Tuning a minibinder against IscX

A protein surface that mixes acidic side chains with small nonpolar ones poses a chemical problem: a binder must cover the greasy parts without stranding charges away from water or a partner. The Fe-S assembly protein IscX presents such a site, approached here with variants of an 89-residue minibinder. All structures and binding outcomes are computed predictions rather than measurements.

Target sequence: MSLHWTDVLDIAIELAEARPEVDPRYVNFVELHRWVLELPDFSDDPQRGGEKVLEAIQAAWIEEAQ

Starting binder: SNHVEVKPDGTVAAKEAFEVFASLIDEAIEIAKKLGSPEGVQRFINIKGILALFIDAVADPKGNITYEQYLVMKAALIRRLKAKIKAIQ

Modelled complex:
Amino acid sequence: MSLHWTDVLDIAIELAEARPEVDPRYVNFVELHRWVLELPDFSDDPQRGGEKVLEAIQAAWIEEAQ
Amino acid sequence: SNHVEVKPDGTVAAKEAFEVFASLIDEAIEIAKKLGSPEGVQRFINIKGILALFIDAVADPKGNITYEQYLVMKAALIRRLKAKIKAIQ
């Protein structure tokens, strides 16, 4: 089961599970990009993770962490 | 409620895709209302906003996504809506 940048809801779930101590409202996008790439199931092109995609992932992670 | 038209190049309009996603989320909102969960209603409203932002972020310059992207996103949304409804109960 592999994750791509288009799997925003599943990425958010995995970020919340992997980093429950992180407050996603205050992450910077360099860290966020790296953490998505580090997810065990993630297998997409690092260059496709642009700012707008990261904004959506952050919003989804904020929603998941509540 | 709506379905998407798949173009000859294998893409769909992101606007049509979002209309399908919004319809699914609206059904989940009605379920949360019937279960008496205003918190559930608000969380589904938030998810709708997240998907609006996301589909805009992944659409190509012509406003399209691939049909494969659409199917993957739709399946993930349905899975997430079912899980959140189950958590209300």

Residues belong to the binder unless marked as the target's. Each step is compared with the reference, the best design so far, beginning with the starting binder.

Q: Does predicted binding rise after N46H+L53I?

A: No, it falls sharply. On binder helix 2, Asn46 hydrogen-bonds to target Glu63, and Leu53 grazes target Glu55 and Ala56. Histidine may spoil that bond, but the variant cannot be placed reliably, so the cause is uncertain.

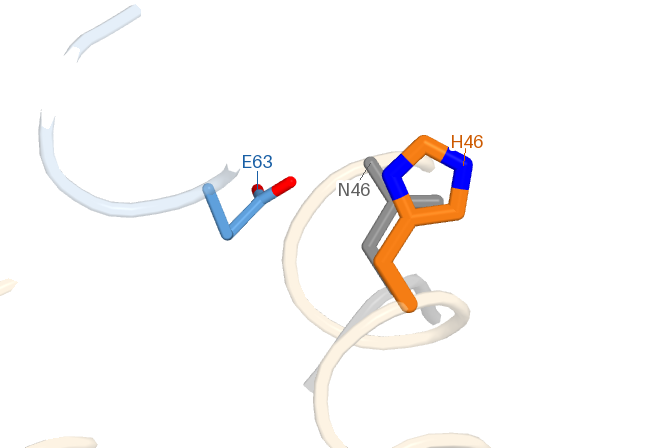
N46H beside target Glu63, with the old side chain gray, the new one orange and the target residue blue. Dashes in these pictures mark polar contacts in a single prediction; the description keeps to bonds found in a majority of the models.

Q: Would I47Y+D56Y make the binder better?

A: Probably not; it looks worse. Tyr47 rests against target Glu63, which Ile47 only brushes, but Tyr56 loses aspartate's light contact with target Lys52. Phe54 also leaves target Ala56. Removing a negative charge near lysine may contribute.

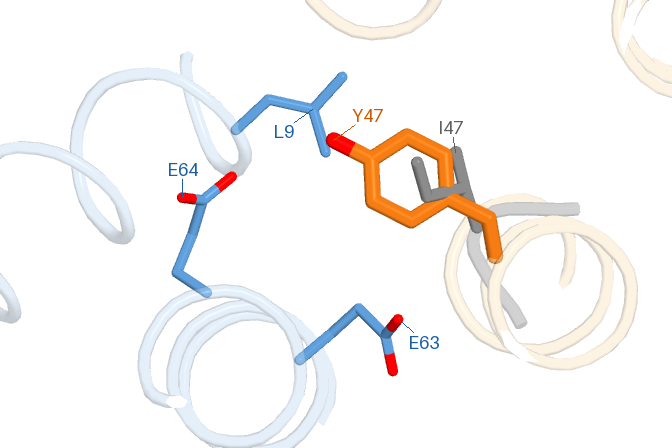
I47Y with target Leu9, Glu63 and Glu64.

Q: Is the I50V+Q69S+K84Y version a better binder than the reference?

A: No, it is predicted to be poorer. The shorter Val50 keeps target Ala59 and Ala60 but loses target Glu63, and Ser69 loses target Thr6. Tyr84 gains a hydrogen bond to target Glu64 and Arg80 a salt bridge to target Asp10, apparently too little compensation.

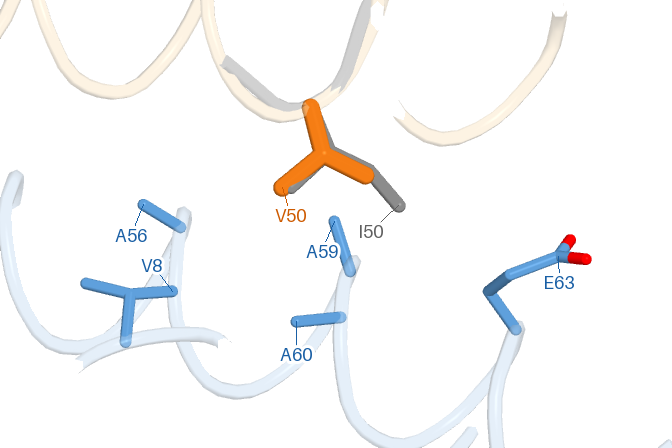
I50V with target Ala59, Ala60 and Glu63.

Q: Does modelled binding rise after R43Q+L51F+K84H?

A: No, it drops steeply, leaving no dependable pose. In the reference, Arg43 forms a salt bridge with target Glu63 and hydrogen-bonds to the target backbone at Glu63 and Gln66. Leu51 meets target Leu9, and Lys84 lies near target Glu63 and Glu64. Losing two positive charges beside these acids plausibly hurts.

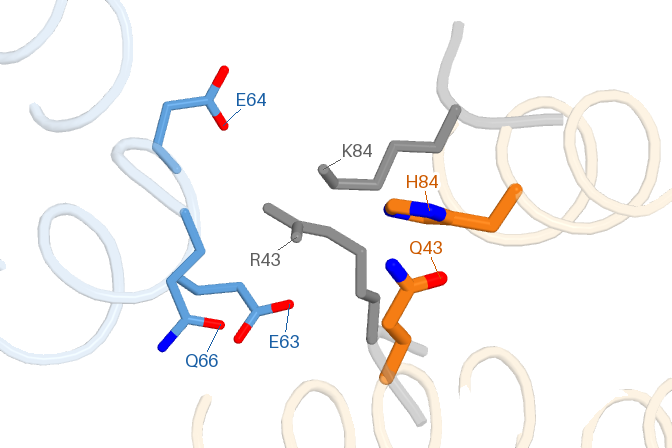
R43Q+K84H with target Glu63, Glu64 and Gln66.

Q: Would N46Y+I47W+L53R improve the binder?

A: Probably not; it looks far worse, with no trustworthy placement. The swaps remove Asn46's bond to target Glu63 and enlarge three side chains facing the target helix, so crowding is possible.

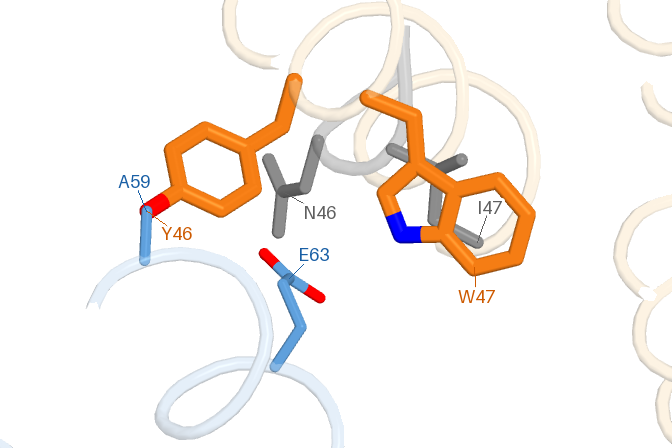
N46Y+I47W with target Ala59 and Glu63.

Q: Does R43N+L53Y+R79K outperform the reference?

A: No, it is predicted to be much poorer, and its pose is unresolved. Arg43 and Arg79 pair with target Glu63 and Asp10, respectively. Neutral asparagine cannot form a salt bridge, lysine has less reach, and Tyr53 adds bulk; any of these could matter.

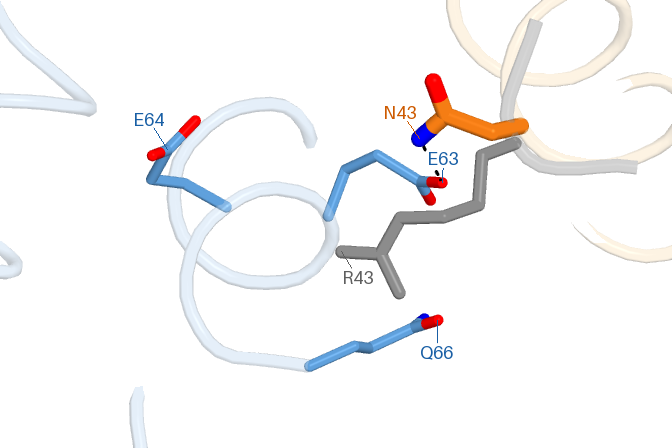
R43N with target Glu63, Glu64 and Gln66.

Q: Does computed binding rise after A57Y+M73H+R79H?

A: No, it falls a long way, and no reliable complex emerges. Ala57 nestles against target Lys52 and Val53, where tyrosine may not fit. Met73 only skims target Thr6, while a mostly neutral His79 would probably forfeit the bridge to target Asp10.

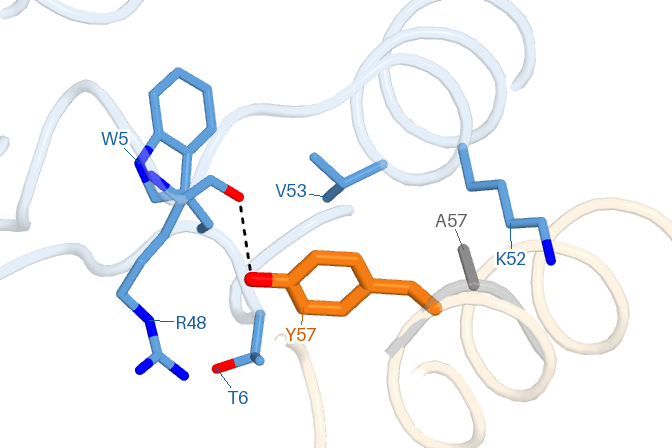
A57Y with target Lys52 and Val53.

Q: Would K84R make the binder better?

A: Probably not; it looks unchanged. On binder helix 3, Lys84 grazes target Glu63 and Glu64, whereas Arg84 grazes only the latter, and Arg80 loses contact with target Ile13. Either positive side chain seems acceptable at this edge.

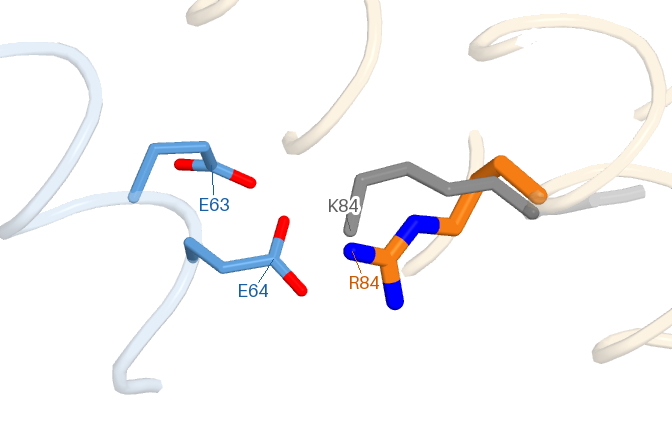
K84R with target Glu63 and Glu64.

Q: Is the N46K+R79I version better than the reference?

A: No, it is predicted to be far poorer and cannot be positioned with confidence. The swaps replace both a hydrogen-bond partner of target Glu63 and the salt-bridge partner of target Asp10, so their costs cannot be separated.

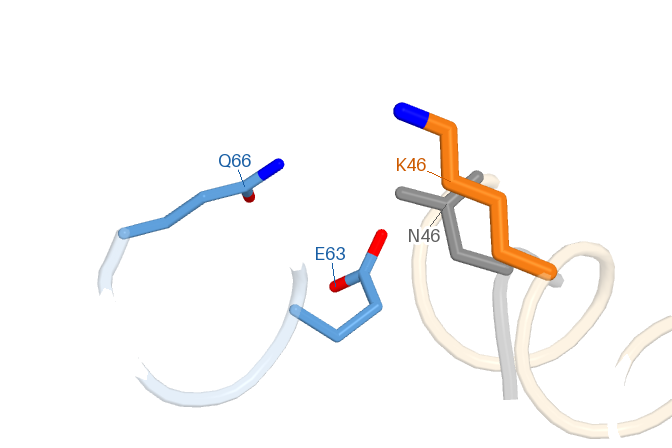
N46K with target Glu63 and Gln66.

Q: Does predicted binding rise after I50W+L51W+L53I?

A: No, it falls sharply, without a credible pose. Ile50 lies against target Ala59, Ala60 and Glu63, and Leu51 against target Leu9. Alanines let helices approach closely, and two tryptophans may wedge them apart.

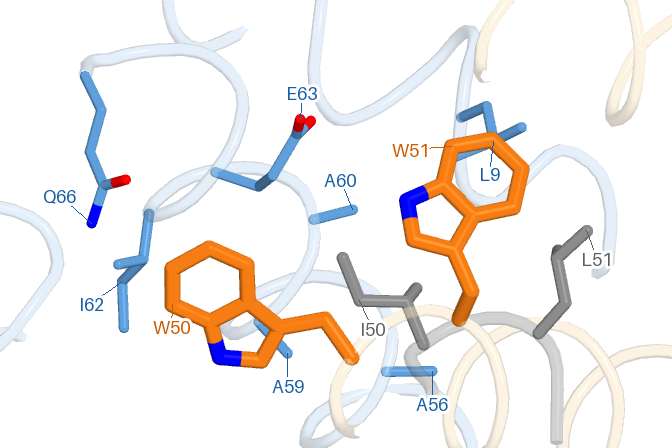
I50W+L51W with target Leu9, Ala59, Ala60 and Glu63.

Q: Would L77R improve the binder?

A: Probably not; it looks far worse and has no settled placement. Leu77 makes a nonpolar contact with target Leu9. This lone swap suggests that a long, charged side chain is unwelcome there, despite the target's many acids.

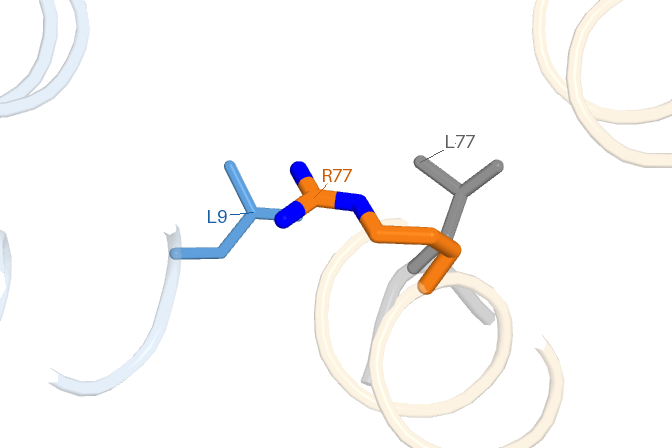
L77R, laid onto the reference's pose, beside target Leu9.

Q: Is I47L+L51V+Q69L a better binder than the reference?

A: Yes, it is predicted to be far better and becomes the reference. Position 47 trades a light touch on target Glu63 for one on target Leu9, Val51 withdraws from that leucine, and Leu69 keeps contact with target Thr6. Phe54 gains target Leu9 while leaving target Thr6 and Ala56. Repacking around the leucine may explain the gain, though no single swap can be credited.

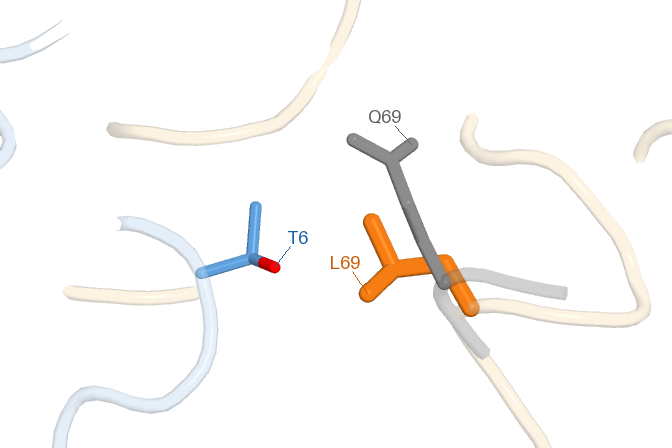
Q69L beside target Thr6.

Q: Does modelled binding rise after L69Q+R80H?

A: Yes, it rises, and both swaps carry forward. The restored Gln69 only brushes target Thr6. His80 settles against target Leu9, giving up arginine's contacts with target Ile13 and Glu64. Lys84 takes over the salt bridge to that glutamate, and Asn46 lies more snugly against target Glu63. This exchange of partners may be the benefit.

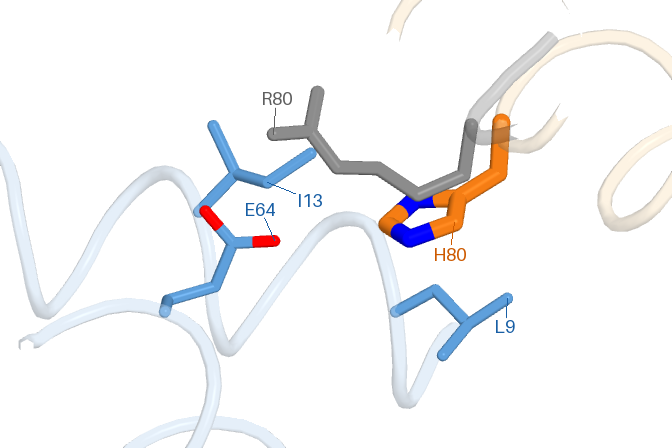
R80H with target Leu9, Ile13 and Glu64.

Q: Would N46K+D56W+Q69H make the binder better?

A: Probably not; it looks worse. Lys46 touches target Glu63 without asparagine's hydrogen bond, Trp56 loses aspartate's salt bridge to target Lys52, and His69 still only skims target Thr6. Arg43 gains a bond to the backbone of target Gln66 but loses packing against target Glu63, and Val58 leaves target Thr6. The lost polar pairings are plausible causes.

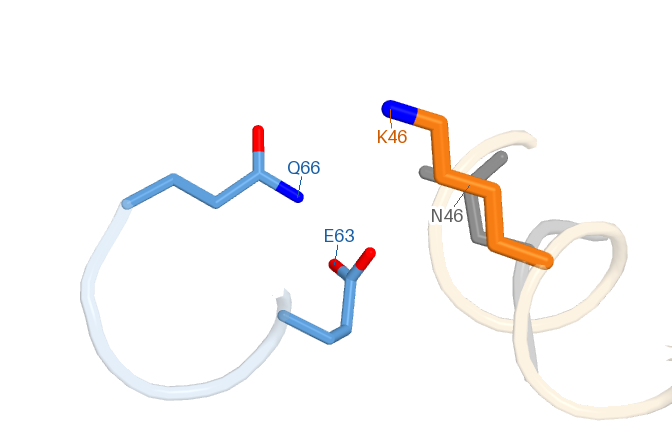
N46K with target Glu63 and Gln66.

Q: Does the F54W version outperform the reference?

A: Yes, it is predicted to bind far better and becomes the reference. Trp54 keeps phenylalanine's contacts with target Val8 and Leu9 and adds a hydrogen bond to the backbone of target Thr6. Asp56 also gains packing against target Lys52. Tryptophan probably suits this spot because its ring both covers nonpolar surface and supplies an NH donor.

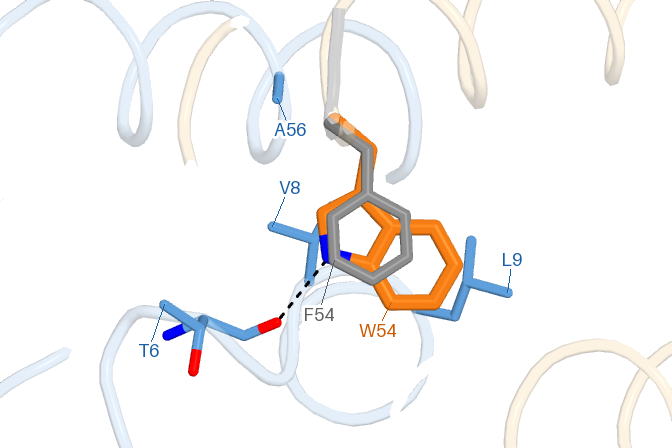
F54W with target Thr6, Val8 and Leu9.

Q: Does computed binding rise after A57V+V58K?

A: No, it falls steeply. Val57 still meets target Lys52 and Val53, and Lys58 keeps contact with target Thr6 while adding a hydrogen bond. Arg43 gains a bond to the backbone of target Gln66, and Leu53 loses target Glu55. These contacts do not explain so large a drop.

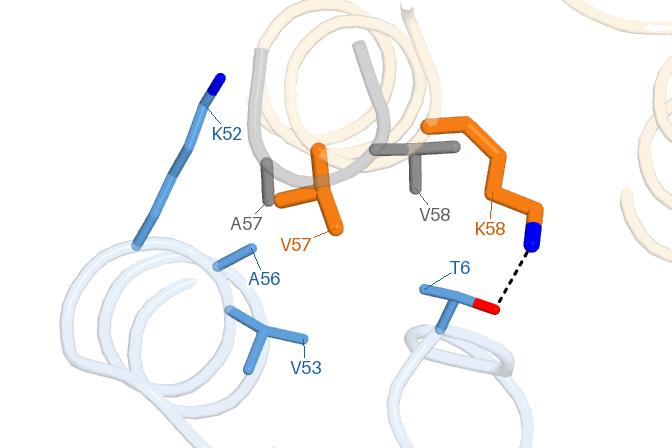
A57V+V58K with target Thr6, Lys52 and Val53.

Q: Would L53K improve the binder?

A: Probably not; it looks about the same, so the reference stands. Leu53 lies against target Glu55 and Ala56, whereas Lys53 meets target Ala56 and Ala59 without forming a salt bridge. Its carbon chain may simply stand in for leucine.

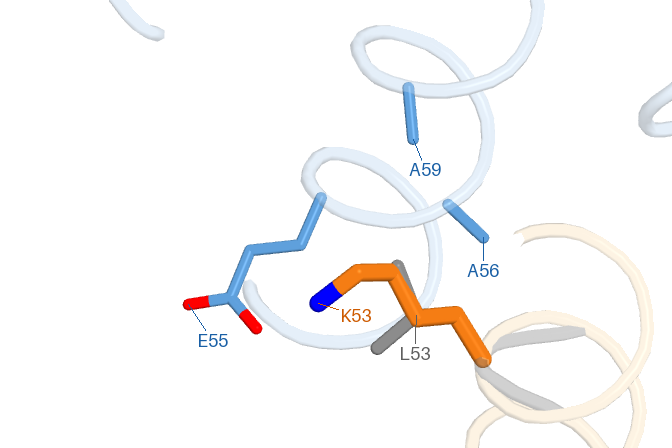
L53K with target Glu55, Ala56 and Ala59.

The best design overall carries I47L+L51V+F54W+R80H. It is predicted to bind far better than the start, with a confidently modelled interface.

Final binder: SNHVEVKPDGTVAAKEAFEVFASLIDEAIEIAKKLGSPEGVQRFINLKGIVALWIDAVADPKGNITYEQYLVMKAALIRHLKAKIKAIQ

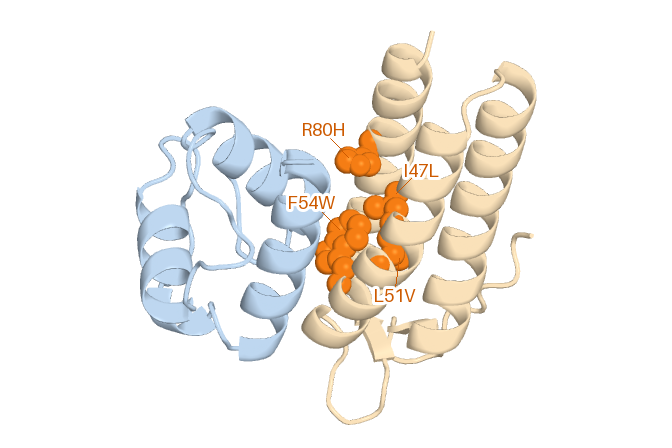
The final complex, with the target pale blue, the binder pale orange and side chains that differ from the start as orange spheres.

The predictions favor a closely fitted nonpolar center. Position 54 does best with tryptophan, which covers target Val8 and Leu9 and bonds to the neighboring backbone. Medium aliphatic Ile50 rests on target Ala59 and Ala60, small Ala57 on target Lys52 and Val53, and Val58 on target Thr6. Leu47, Val51 and His80 are favored only as parts of combined swaps, while position 53 accepts leucine or lysine.

Around that center, the predictions favor matched polar partners: Arg43 and Asn46 for target Glu63, Arg79 for target Asp10, a positive residue at 84 for target Glu64, and Asp56 for target Lys52. They argue against arginine at 77 and, less directly, against combinations that remove these partners or add bulk at 50, 51 and 57.